The target is a cupin type-2 domain-containing protein from Chloroflexota.

Target sequence: MKKLKATIHKFSGHWPLKLRWENQRSRDYHASHVSSVSETWLIGKPEGAENFAMRYYKVGEEGFSRKEQHPYDHGILILHGQGLVHLGDSDHPISQGDVVYIPADMEHQLINTSQEPLGFLCIIPARREKNGAVVWADENIVFD

Starting nanobody (VHH), numbered sequentially along the chain: EVQLVESGGGLVQAGGSLRLSCVASGITNPKAPLAWYRQPPGNERDWVATIYKKRTFYADSVKGRFTVSRDNAKNTLYLQMNSLEPEDTATYYCWDYSNKIWGQGTLVTVSS

Every structure and binding outcome here comes from computation rather than experiment.

Introducing Y58V+S98V into the starting nanobody, our first parent, sharply decreases its predicted affinity. Binder Tyr58 in CDR2 only grazes target Asp91, and Ser98 in CDR3 only grazes target Gln115, yet with both valines the model finds no reliable binding arrangement. Such faint contacts don't explain so large a loss.

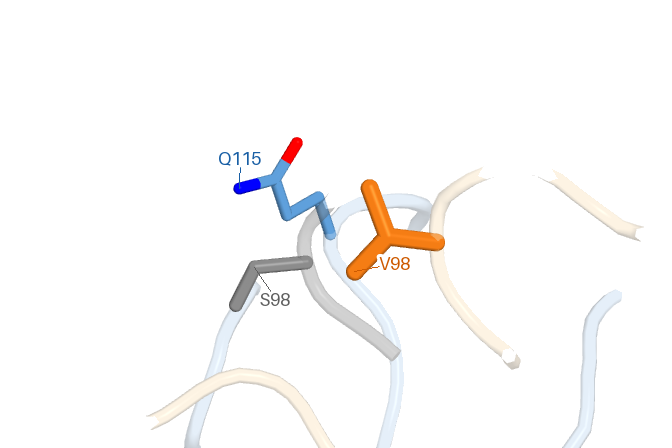
S98V beside target Gln115, with the old side chain gray, the new one orange and the target blue. These views use one predicted model apiece and draw its polar contacts as dashes; the text goes by what most predictions agree on, which may be fewer bonds.

Relative to the parent, N29D+S98T makes the nanobody a much poorer predicted binder. Asn29 in CDR1 originally brushes target Glu62, and the mutant cannot be placed with confidence. An aspartate might be repelled by that glutamate, while the branched threonine might fit badly beside target Gln115, but the two effects can't be separated.

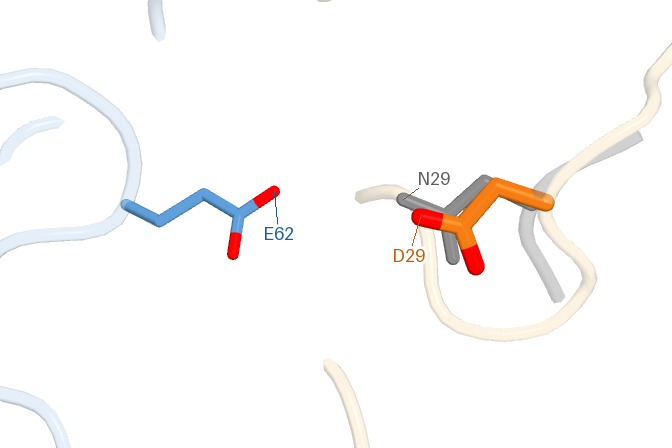
N29D near target Glu62, with the mutant overlaid on the parent's pose.

Modelled binding after F57H+Y97H is far worse than that of the parent. Binder Phe57 in CDR2 normally rests against target Leu84, Asp91 and Ile111, and Tyr97 in CDR3 lies on target Thr113. With the histidines, no convincing complex forms. Histidine keeps a ring but is smaller and fairly polar, so it probably covers the greasy leucine and isoleucine less well.

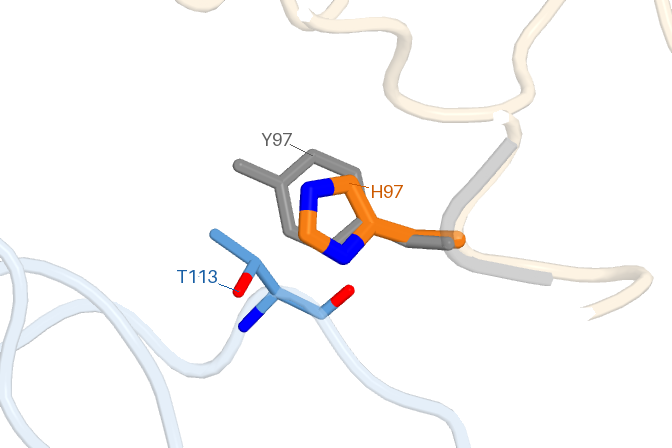
Y97H next to target Thr113, superimposed on the parent's pose.

For Y58P+Y97V+K100Y, the affinity prediction is a steep decline from the parent. This design gives up the ring on target Thr113 and the charge that lets binder Lys100, in CDR3, form a salt bridge with target Glu116. Proline may also distort the CDR2 backbone. Any of these could contribute, and the mutant's position is too uncertain to say more.

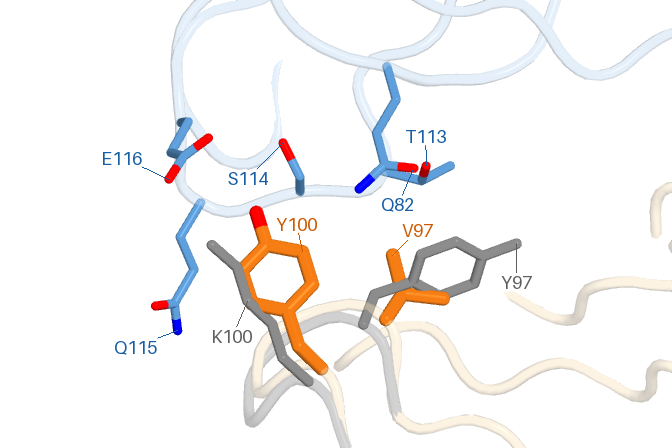
K100Y and Y97V overlaid on the parent's pose, near target Gln82 and Thr113 through Glu116.

According to the structural model, R55K+S98D greatly decreases binding. Binder Arg55 in CDR2 hydrogen-bonds to target Gln109, despite sitting near the like-charged target Lys67. Lysine keeps that unfavorable charge with less reach and fewer hydrogen-bonding options, and binder Asp98 may put an acid too near target Glu116. Both ideas are inferences, since the mutant has no dependable pose.

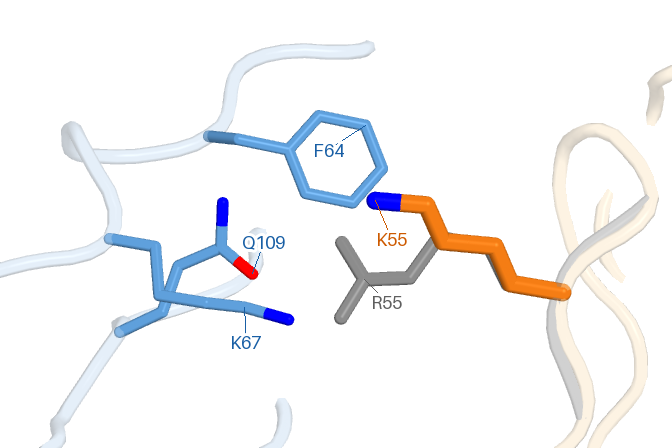
R55K among target Phe64, Lys67 and Gln109, shown on the parent's pose.

Introducing P30E+P33A+K53R increases the nanobody's predicted affinity. In CDR1, position 30 makes no lasting contact before or after, and Ala33 sits against target Thr113 as the proline did. In CDR2, Arg53 keeps the salt bridge to target Glu62 and lies against that residue, though it loses the lysine's hydrogen bond to the Glu62 backbone and its contact with target Phe64.

Meanwhile, binder Tyr97 picks up packing against target Gln82 and Ser114. Removing the prolines may let the loops settle more closely, although no single mutation can be credited. This design becomes the parent.

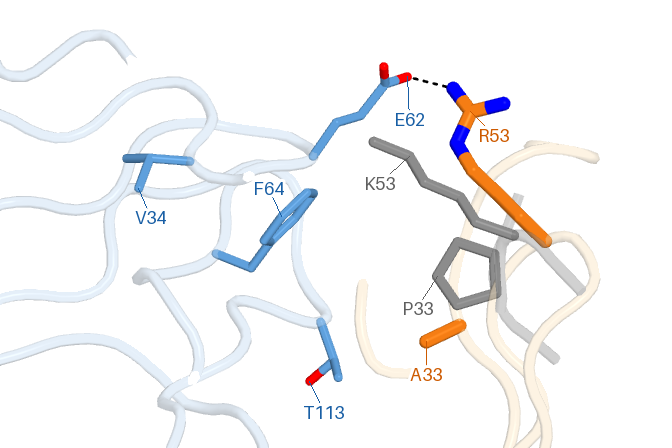
K53R and P33A with target Val34, Glu62, Phe64 and Thr113.

Compared with the new parent, T50H+Y97F+K100S gives a far poorer binder in the prediction. Binder Thr50 in CDR2 sits against target Leu84, where histidine may be too bulky. Phe97 lacks the hydroxyl of a tyrosine surrounded by polar target residues (Gln82, Thr113 and Ser114), and Ser100 cannot make a salt bridge to target Glu116. No trustworthy complex emerges to show which matters most.

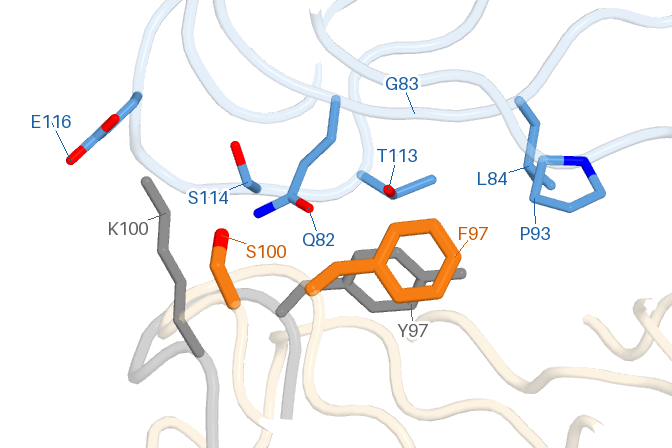
Y97F and K100S facing target residues including Gln82, Thr113, Ser114 and Glu116.

Predicted binding after Y52I+F57L+Y58N is much worse than the parent's. These mutations strip aromatic rings from CDR2, where Tyr52 covers target Ile111 and Thr113, Phe57 covers target Leu84, Asp91 and Ile111, and Tyr58 is peripheral. The model can no longer settle on a placement. Isoleucine and leucine are still hydrophobic, so lost shape or surface area is a plausible cause.

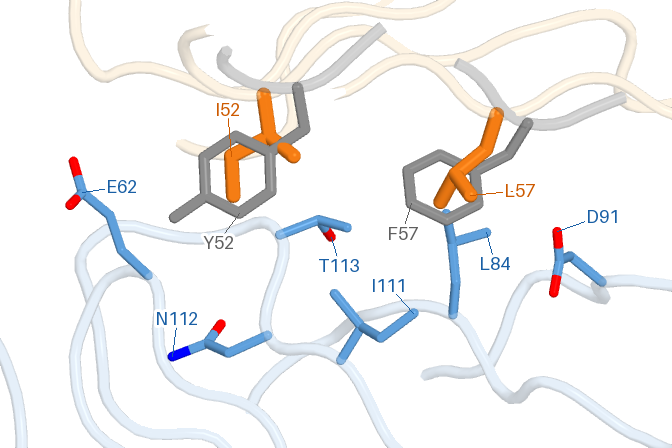
Y52I and F57L with target residues including Leu84, Asp91, Ile111 and Thr113.

The computed affinity of A33L+Y97Q+K100G shows a large drop from the parent. Leucine asks for more room where binder Ala33 meets target Thr113, glutamine replaces the ring lying on that same threonine, and glycine removes the partner of target Glu116. Crowding and lost contacts may both play a part, though there is no reliable mutant complex to check.

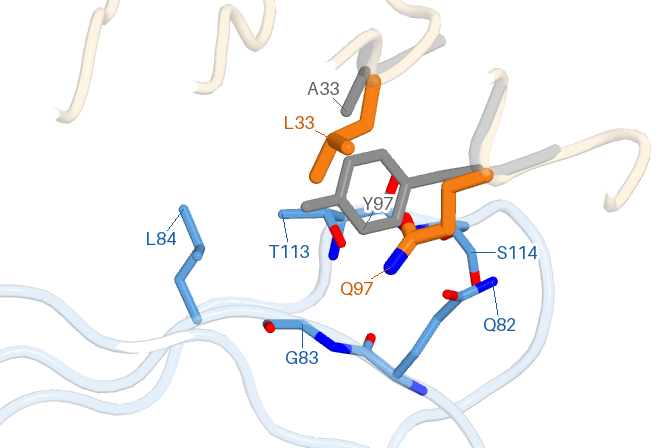
Y97Q and A33L placed on the parent's pose, around target Gln82, Thr113 and Ser114.

In the structural model, A33G+Y52N increases binding to the target. Where binder Ala33 simply rested on target Thr113, Gly33 forms a backbone-to-backbone hydrogen bond with it. Asn52 gives up the tyrosine's packing on target Ile111 and Thr113 and only skims target Asn112. Elsewhere, binder Trp95 gains a hydrogen bond to target Gln82, while binder Phe57 loses touch with target Asp91.

A reasonable reading is that smaller side chains let the main chains approach, and that the new hydrogen bonds outweigh the lost packing. Both mutations are carried forward.

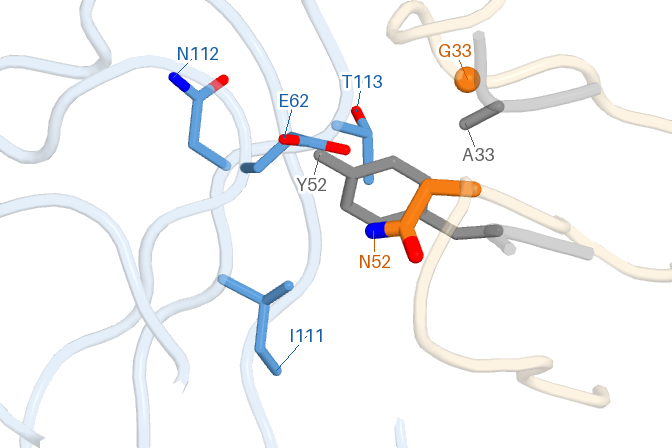
Y52N and A33G beside target Glu62, Ile111, Asn112 and Thr113.

Introducing T50I+R53Y+Y97L into this parent strongly decreases its expected affinity. Tyrosine cannot replace the salt bridge from binder Arg53 to target Glu62, and leucine lacks the flat face that Tyr97 lays across target Gln82, Thr113 and Ser114. Ile50 also adds bulk beside target Leu84 and Thr113. The mutant has no well-defined pose, so each remains a suspect.

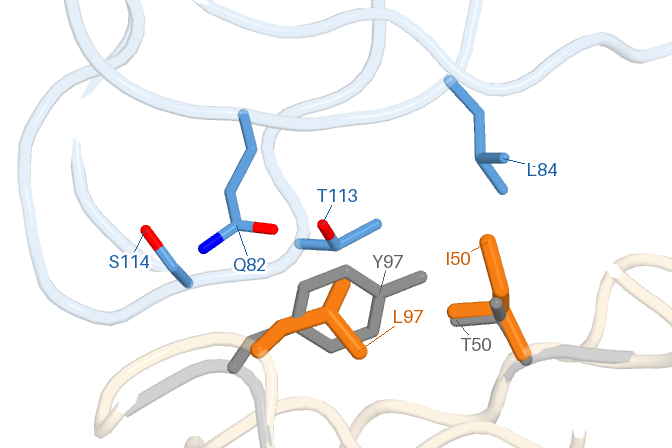
Y97L and T50I superimposed on the parent's pose, with target Gln82, Leu84, Thr113 and Ser114.

Relative to the parent, Y97W+S98R makes a much weaker predicted binder. Trp97 still reaches target Gln82 and Ser114 but trades Thr113 for Glu116. Binder Ser98, which by now both hydrogen-bonds to and rests on target Gln115, becomes an arginine that hardly meets Gln115 or Glu116.

CDR2 changes too. Binder Asn52 and Arg53 gain contacts with target Glu62, and Arg53 adds a salt bridge to target Glu61, but Thr50 leaves target Leu84 and Arg55 loses target Gln109. The larger CDR3 residues seem to shift the whole nanobody, at a cost the new contacts don't repay.

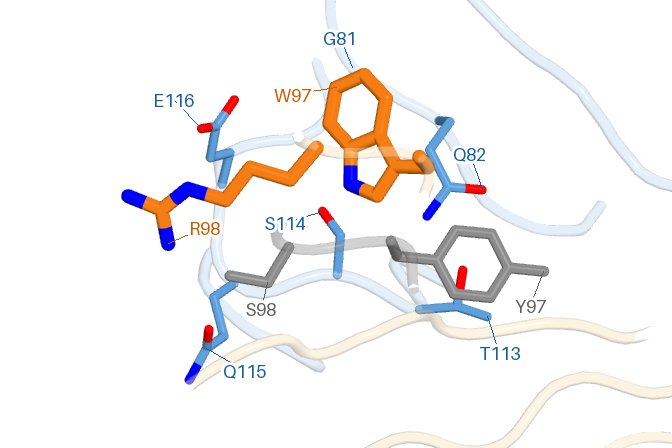
Y97W and S98R against target Gly81, Gln82 and Thr113 through Glu116.

Modelled binding after E30D+N52L+S98A is better than that of the parent. Binder Leu52 restores packing on target Thr113, which the asparagine lacked. Ala98 loses the serine's packing but hydrogen-bonds to target Gln115 through its own backbone, so the hydroxyl appears dispensable. Asp30 has no stable contact, like the glutamate before it, and binder Arg55 is no longer close to target Lys67. Added packing and eased repulsion could explain the gain, and this design takes over as parent.

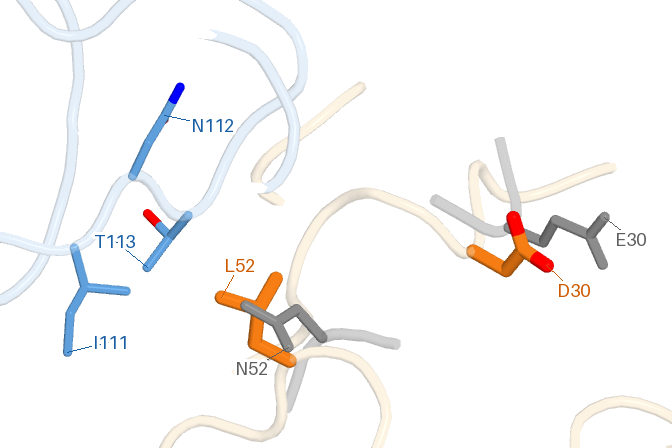
N52L and E30D, shown with target Ile111, Asn112 and Thr113.

For K31R+R55Y+F57L, predicted affinity falls far below the parent's. Each mutation alters an existing contact: binder Lys31 in CDR1 lies along target Glu61 and Glu62, Arg55 bonds to target Gln109, and Phe57 covers target Leu84 and Ile111. The model cannot place the mutant reliably. F57L also appeared in an earlier large loss, which suggests that the ring matters without proving it.

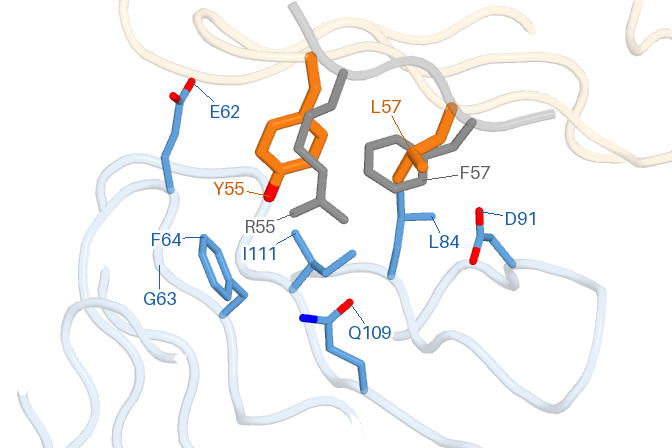
F57L and R55Y near target residues including Phe64, Leu84, Gln109 and Ile111.

According to the model, K31A+L52W+R55N decreases binding by a wide margin. Binder Trp52 reaches further than leucine, touching target Glu62 and Ile111 as well as Thr113, and binder Ala32 gains contact with target Gln115. However, Ala31 loses target Glu61, Asn55 loses the hydrogen bond to target Gln109, and the backbone bond from Ala98 to target Gln115 disappears. Extra packing apparently cannot make up for these polar interactions.

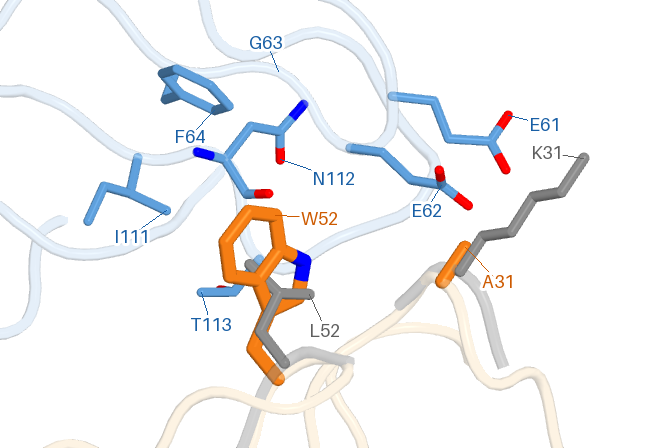
L52W and K31A with target Glu61 through Phe64 and Ile111 through Thr113.

Introducing A32Q+F57M+Y97T greatly lowers the computed affinity. Binder Ala32 in CDR1 sits against target Ser114, where glutamine may not fit. Flexible methionine replaces the ring on target Leu84 and Ile111, and threonine is probably too short to span target Gln82, Thr113 and Ser114. The resulting complex is too uncertain to interpret.

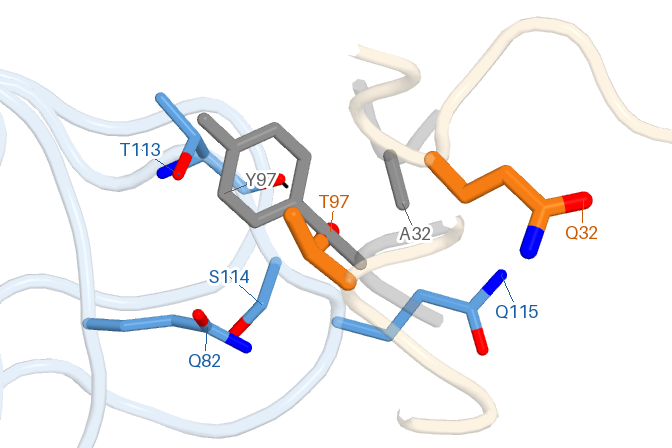
Y97T and A32Q beside target Gln82, Thr113, Ser114 and Gln115.

Against the parent, Y97N+K100E makes the nanobody a far poorer predicted binder. Asn97 keeps target Ser114 but loses Gln82 and Thr113. Reversing the charge at binder position 100 breaks the salt bridge with target Glu116, leaving Glu100 just brushing target Gln82. Binder Ala98 now rests on target Gln115 without its backbone hydrogen bond. The CDR3 grip seems to loosen as a whole.

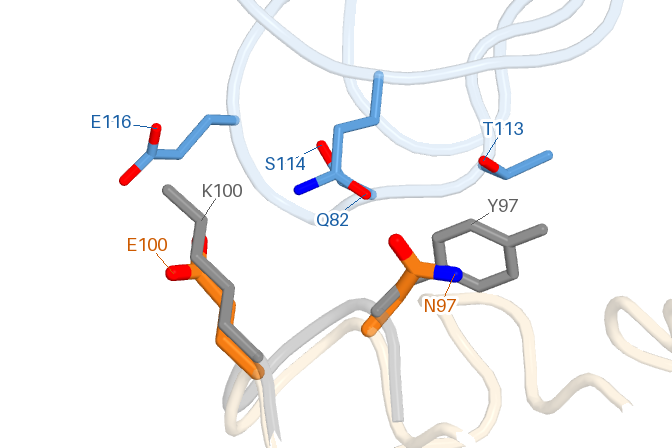
Y97N and K100E with target Gln82, Thr113, Ser114 and Glu116.

The best design overall is the parent that E30D+N52L+S98A produced. It differs from the start by P30D+P33G+Y52L+K53R+S98A and is predicted to bind far better, with a confidently modelled interface.

Final sequence: EVQLVESGGGLVQAGGSLRLSCVASGITNDKAGLAWYRQPPGNERDWVATILRKRTFYADSVKGRFTVSRDNAKNTLYLQMNSLEPEDTATYYCWDYANKIWGQGTLVTVSS

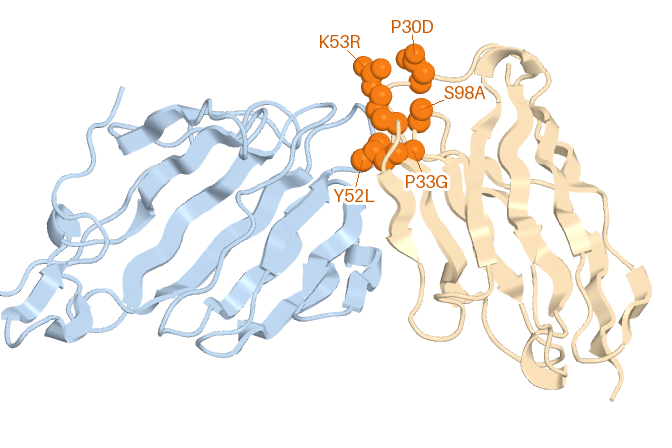
The final complex, with the target pale blue, the binder pale orange and side chains that differ from the start as orange spheres.

The predictions favor a binder that fits closely along target Thr113 through Glu116. That means glycine at binder position 33 for the backbone bond to Thr113, a mid-sized hydrophobic Leu52 on the same threonine, small residues at 32 and 98 beside Ser114 and Gln115, and a positive Lys100 opposite Glu116. Binder Tyr97 spans this stretch and target Gln82, which also hydrogen-bonds to binder Trp95.

They also favor aromatic cover for the target's hydrophobic strand residues, with binder Trp47 on Leu84 and Pro93, Phe57 on Leu84 and Ile111, and a compact Thr50 alongside. Around that patch, binder Lys31 and Arg53 offer positive side chains to target Glu61 and Glu62, Arg55 reaches target Gln109, and framework Asp60 and Lys63 hydrogen-bond to target Ser90 and the Asp89 backbone, respectively.

The predictions argue against replacing binder Tyr97, Phe57 or Arg55, removing the positive charge at 100, or adding bulk at 33, 50 or 98. Since every mutation comes with others, these are patterns across designs rather than isolated effects. Here they point toward keeping the aromatic and charged anchors and trimming nearby side chains so the backbone can come closer.